A tryptophan sits on a loop of the target, a Streptomyces protein with an HNH endonuclease signature motif, beside helices that present both hydrophobic and charged side chains. The starting binder lays two helices across this surface. All structures and outcomes here come from computer modelling, and none has been tested at the bench.

Target: MSGRTGTAALRRALEDAGRVVACEACLYGAARYTREDDKPVWTGLHIAHVVPVAADGPDDVGNLVILCRPCHESAPNTTSPDAFFSWLERRQASGDGPGMTGLRLLAEFLGDPQSLETFSHLPPEAVEDIARQAVREAGASLRPTVHFGQGGWNYETTRAVMAEAIRRAQARAAAPTASPAIAQESP

Starting binder: SEEEEEELRRMFQRMKRFFRGELDEMFEELEKRYSPEAIKQQKIFMYAAADEAVDLHAEDVRERLRR

Predicted complex (target, then binder):
Amino acid sequence: MSGRTGTAALRRALEDAGRVVACEACLYGAARYTREDDKPVWTGLHIAHVVPVAADGPDDVGNLVILCRPCHESAPNTTSPDAFFSWLERRQASGDGPGMTGLRLLAEFLGDPQSLETFSHLPPEAVEDIARQAVREAGASLRPTVHFGQGGWNYETTRAVMAEAIRRAQARAAAPTASPAIAQESP
Amino acid sequence: SEEEEEELRRMFQRMKRFFRGELDEMFEELEKRYSPEAIKQQKIFMYAAADEAVDLHAEDVRERLRR
């Protein structure tokens, strides 16, 4: 009982096992791998035991899951690995948690009636191309990064990227003198 | 690392399915207020933008893990 493997040793074991140091439910922290020092950042991440320590759960990596605090607080407290992994899969699919919050908020942005009419005159394939280009242009322009101590793109970073992408797409669709350099790909 | 690449692939596929589900719910509500023709191009834009945003994020994660 006493003499359980310390936190640093558990982190090392997970790293040595090739685990991505990010919340395994919502990907909180994944973008921290963009740091120049190439070191995993454990800030905001917990090591959860699938079978709890109180029930003599082992410290091997098969019984450990990396979770951010909100996902960890939502995890079931049982001795059943099946219950834990079923919850984990459902959480990954539902996208709850800090790593997925940005995508949910983007979906809410698009209830704006003015944005609904922006593309009504364009063929579907042109709309798809505009969308992809706008997202990549917004990413290149804003250079979103993760601040020290943050787990991934936070809500405001994601919101800024998508708001900029929408603004760029709207401006492109509204420009009546747009350059004919937009190539039409014909079948 | 083939197992790591497959695990990342599945994670980002799950993110795309999640985002598509959120958009499905949002457009289900909008379709109560607007005709399908009025929102068709906006739906196309949003599904494409969401997929591209996930792909952009995935490219950043993979690039950093390979360093």

Each variant is compared with its parent, the best design up to that point. Mutated residues belong to the binder, and the residues they touch belong to the target.

The first variant has isoleucine in place of Phe19, which rests on Leu103 from the first helix, and alanine in place of the terminal Arg67, which grazes Glu36. It is inferior by the score, and the model cannot place it reliably. Losing the aromatic ring may weaken a hydrophobic contact, although the two mutations cannot be separated.

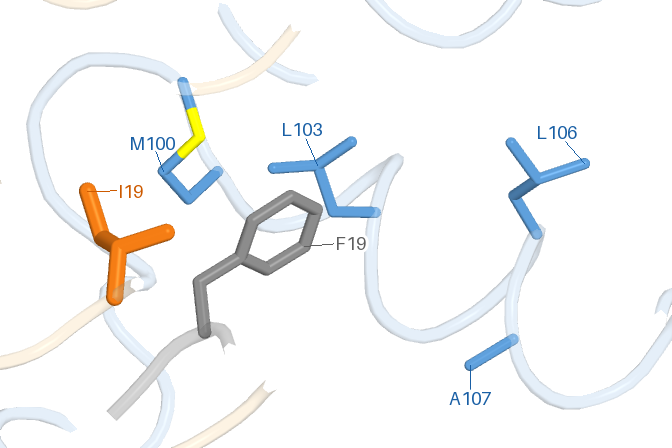
Isoleucine (orange) in place of binder Phe19 (gray), with target Met100, Leu103, Leu106 and Ala107 in blue. Here and below, any dashes link polar atoms that lie close in one sampled model; some don't hold up in repeat predictions, and the text doesn't count them.

Next come lysine in place of Met15, which lies against Leu27 and Met100, and arginine in place of Ala38, which brushes Leu116 from the second helix. This variant is superior by the score and becomes the parent. The binder shifts, Lys15 lies along Tyr155, and salt bridges link Arg38 to Glu117 and binder Glu22 to Arg159. The added charge pairing plausibly helps.

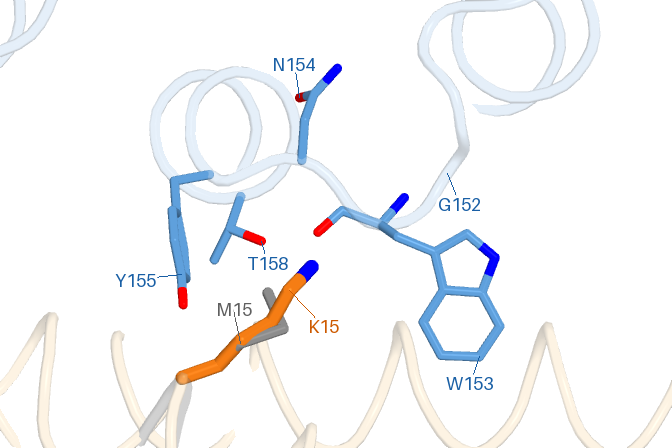
Lysine in place of Met15 near target Trp153 and Tyr155, with the old binder overlaid on the new pose.

Methionine in place of Lys15, the Tyr155 contact, is paired with leucine in place of Gln41, which touches Phe119, Ser120 and Val127 and hydrogen-bonds to the Leu122 backbone. By the score, the result is far inferior. Met15 only skims Trp153, while Leu41 keeps Phe119 and Val127 but has no side-chain group for the hydrogen bond. Either loss could be responsible.

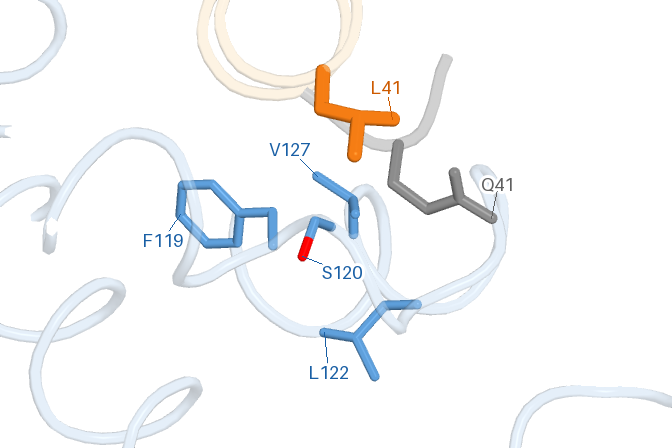
Leucine in place of Gln41, with target Phe119, Ser120, Leu122 and Val127.

Three mutations follow on the second helix: lysine in place of Ile39, tyrosine in place of Ala50 and glutamate in place of Asp60. Ala50 sits against Met162, while Ile39 lightly touches Leu116 and Asp60 grazes Arg143 and Val146. The score rates this variant far inferior, and no dependable complex emerges. A tyrosine ring may be too bulky beside Met162, though the new charge near Leu116 is also suspect.

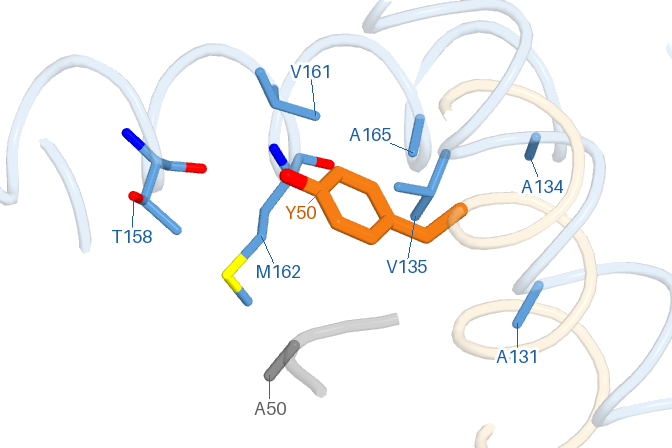
Tyrosine in place of Ala50, overlaid on the earlier pose near target Val135, Thr158 and Met162.

Another variant puts glutamine in place of Phe18, which leans on Tyr155, and proline in place of Glu25, which has no lasting partner. It is level with the parent by the score and is not kept. Neither new residue holds a contact, and the Glu22 salt bridge and binder Phe19's contacts with Tyr155 and Arg159 disappear. These interactions seem dispensable here.

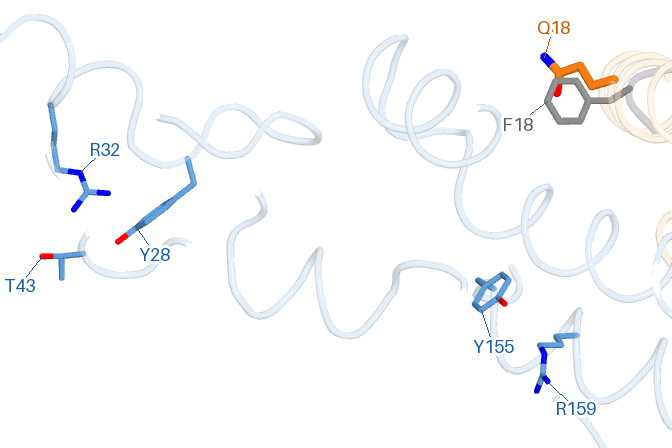
Glutamine in place of Phe18, with target Arg32, Tyr155 and Arg159.

Tyrosine in place of Phe18, again the Tyr155 contact, comes with valine in place of Leu56, which lies on Arg136, and valine in place of Arg64, which has no regular partner. The combination proves inferior by the score. The binder moves, Tyr18 leaves Tyr155, and Val56 touches Arg136 and Trp153. The contacts offer no clear explanation, but valine's poor fit to helices might contribute.

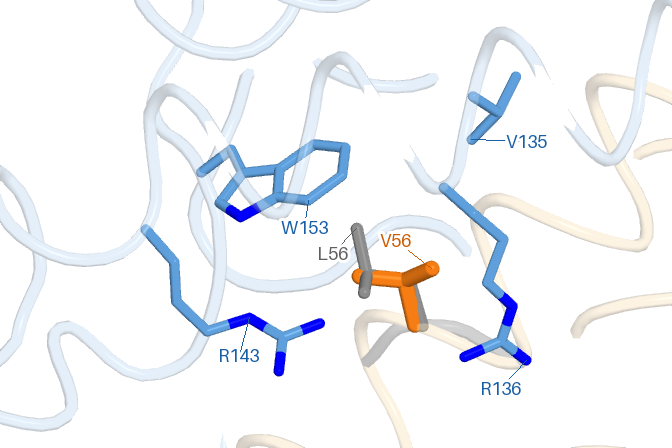
Valine in place of Leu56 near target Arg136 and Trp153, with the old binder overlaid on the new pose.

The next variant carries isoleucine in place of Glu4 and glutamate in place of Arg14, both without stable contacts, plus glutamine in place of His57, which lies against Gly152 and Trp153. Superior by the score, it takes over as parent. In the adjusted pose, Gln57 stays against Trp153 and hydrogen-bonds to its backbone and to Thr158. Its flexible amide is the likeliest source of the gain, since the other two positions still make no lasting contact.

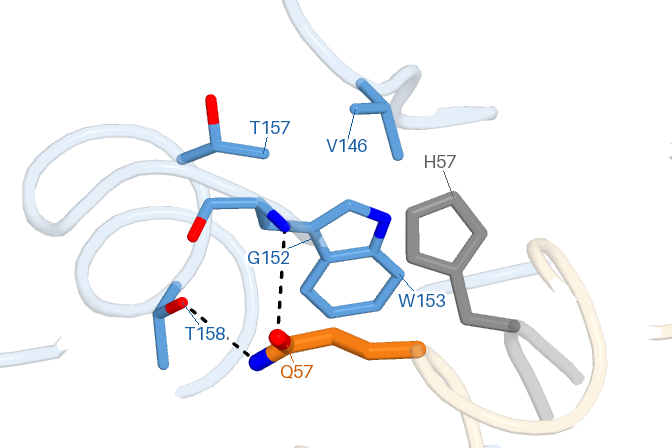
Glutamine in place of His57, with target Gly152, Trp153 and Thr158.

On the first helix, aspartate in place of Met11, which touches Gly151, joins asparagine in place of Glu22, now resting on Leu103. The score is essentially unchanged, so the parent stays. Asp11 loses its contact, and Asn22 only brushes Tyr28, Gly99 and Gly102. As the binder shifts, new contacts, such as its Phe19 with Met162, may offset the losses.

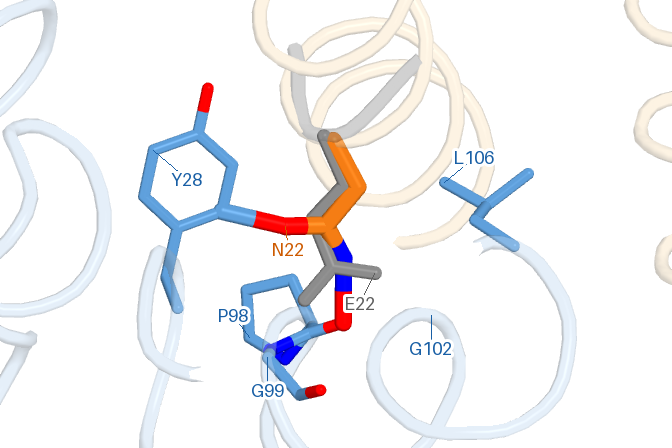
Asparagine in place of Glu22 near target Tyr28, Gly99 and Gly102, with the old binder overlaid on the new pose.

Asparagine in place of Gln41, the Leu122 hydrogen-bond partner, is tried with valine in place of Ala48, which touches Glu128, and leucine in place of Ala53, which grazes Val135, Trp153 and Met162. This variant ties with the parent by the score and is set aside. Asn41 bonds to the backbones of Phe119 and Leu122, so a shorter amide appears to serve. Val48 and Leu53 broaden their contacts, perhaps only compensating as binder Phe45 loses Val127 and Ile130 and Gln57 loses Thr158.

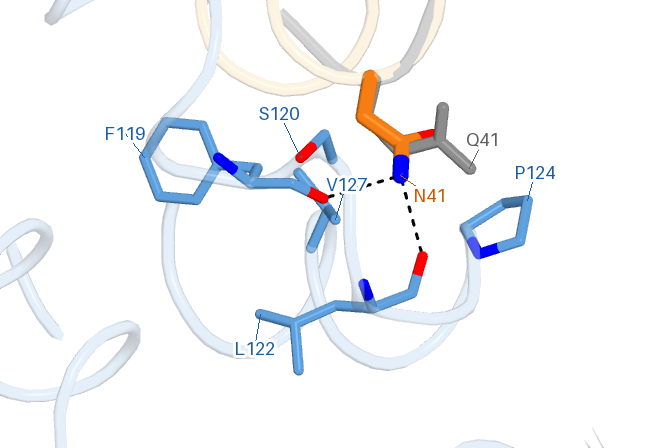
Asparagine in place of Gln41 near target Phe119 and Leu122, with the old binder overlaid on the new pose.

Then come arginine in place of Glu7, which has no firm contact, isoleucine in place of Leu30, which skims Leu110 and Gly111, and tyrosine in place of Ile44, which covers Pro124, Val127 and Glu128. The outcome is inferior by the score. Ile30 engages Leu103, Leu106 and Leu110, but Tyr44 loses Glu128, and the shifted binder gives up the Arg38 salt bridge and its Tyr34 contact with Leu116. Those losses may outweigh the new packing.

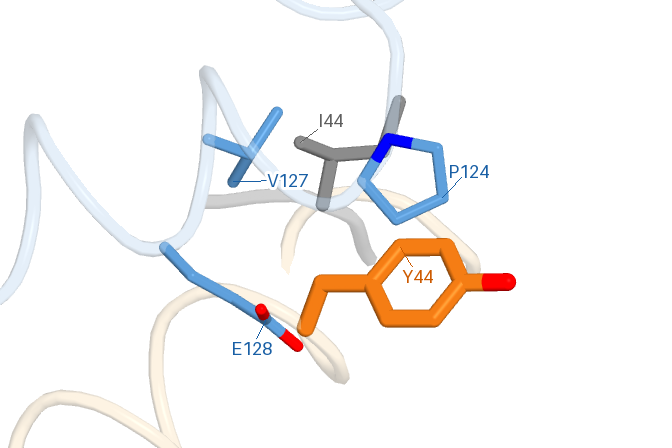
Tyrosine in place of Ile44, with target Pro124, Val127 and Glu128.

Lysine in place of the uninvolved Glu7 accompanies glutamate in place of Phe45 and tryptophan in place of Glu52. Phe45 nestles among Phe119, Val127, Ile130, Ala131, Ile166 and Ala169, while Glu52 lies along Arg132 and Val135 and pairs with Arg136. This variant is far inferior by the score, and its placement is uncertain. Putting a charge in a hydrophobic pocket is probably costly, and tryptophan cannot replace the salt bridge.

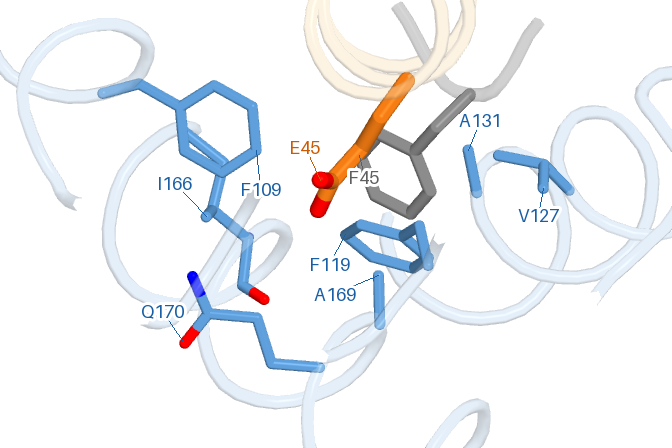
Glutamate in place of Phe45, with target Phe119, Val127, Ala131, Ile166 and Ala169.

Threonine in place of Gln42, which touches Leu110, Leu116 and Phe119, is combined with valine in place of Ala48, beside Glu128, and glutamine in place of Asp60, which brushes Val146 and Trp153. The score finds this variant superior, making it the parent. The binder resettles with Thr42 on Phe109 and Val48 against Glu128, Ala131 and Arg132. Gln60 lies on Trp153 and hydrogen-bonds to it and to the Pro144 backbone. That longer, neutral amide may suit the loop, though no mutation is isolated.

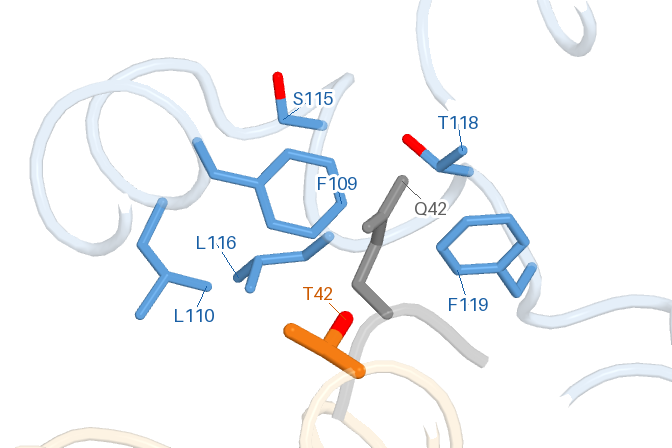
Threonine in place of Gln42, with target Phe109, Leu110, Leu116 and Phe119.

Isoleucine in place of Met26, which rests on Leu103 and Leu106, is paired with asparagine in place of Leu56, which contacts Arg136 and Trp153. Far inferior by the score, the variant yields no trustworthy pose. Polar asparagine may cover the tryptophan poorly, and branched isoleucine may lack methionine's reach.

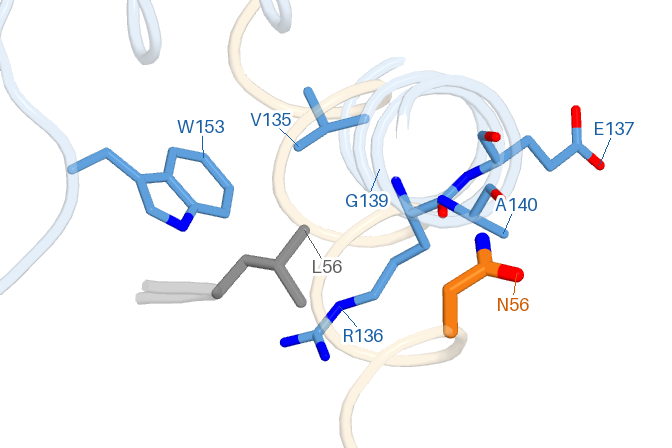
Asparagine in place of Leu56, overlaid on the earlier pose near target Arg136 and Trp153.

Glutamine in place of Glu25, which grazes Ala30, Ala31 and Tyr33, comes with lysine in place of Gln57, the hydrogen-bond partner of Trp153 and Thr158. The pair is inferior by the score. Gln25 remains marginal, while Lys57 touches Gly152 and Trp153 but makes neither hydrogen bond. Binder Lys15 also loses its bond to the Trp153 backbone, suggesting that this polar network matters.

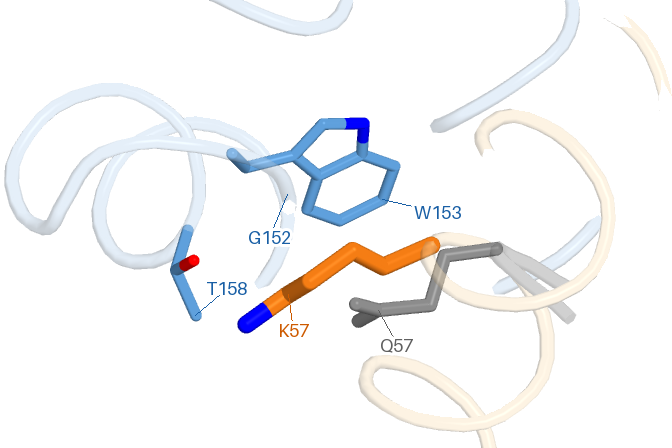
Lysine in place of Gln57, with target Gly152, Trp153 and Thr158.

A further variant has glutamine in place of Arg17, which skims target Thr34, and isoleucine in place of Ala50, against Met162. By the score it is on a par with the parent, which is retained. Gln17 has no lasting contact, Ile50 keeps Met162, and the Glu22 salt bridge with Arg159, regained in the parent, is lost. Position 50 seems to tolerate moderate bulk.

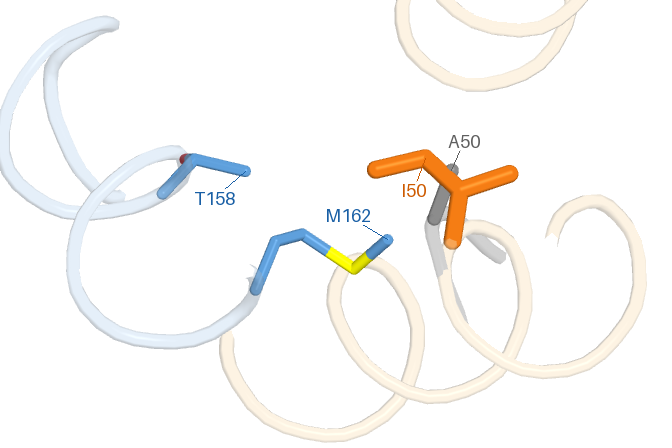
Isoleucine in place of Ala50, with target Thr158 and Met162.

The best design overall carries Ile4, Glu14, Lys15, Arg38, Thr42, Val48, Gln57 and Gln60. It is far superior to the start by the score, and its interface is predicted with confidence.

Final binder: SEEIEEELRRMFQEKKRFFRGELDEMFEELEKRYSPERIKQTKIFMYVAADEAVDLQAEQVRERLRR

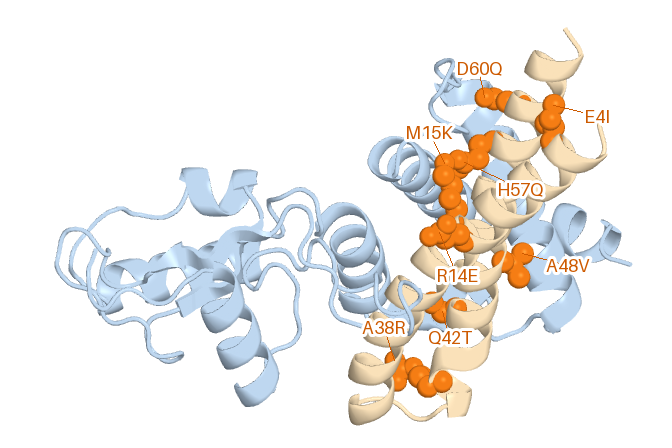
The final complex, with the target pale blue, the binder pale orange and side chains that differ from the start as orange spheres.

The predictions favor a binder with a hydrophobic anchor and well-placed polar groups around it. Phe45 fills the pocket by target Phe119, Val127 and Ile166, Met26 covers Leu103 and Leu106, and Leu56 lies on Trp153. Amides at binder positions 41, 57 and 60 bond to the Leu122 backbone and the Trp153 region, where Lys15 also reaches the backbone. Arg38 pairs with target Glu117, and Glu52 and Glu59 with Arg136.

Although the mutations were never tested singly, the predictions argue against charge at binder position 45, tyrosine at 44 or 50, shorter side chains at 56, and giving up the hydrogen bonds at 41 or 57.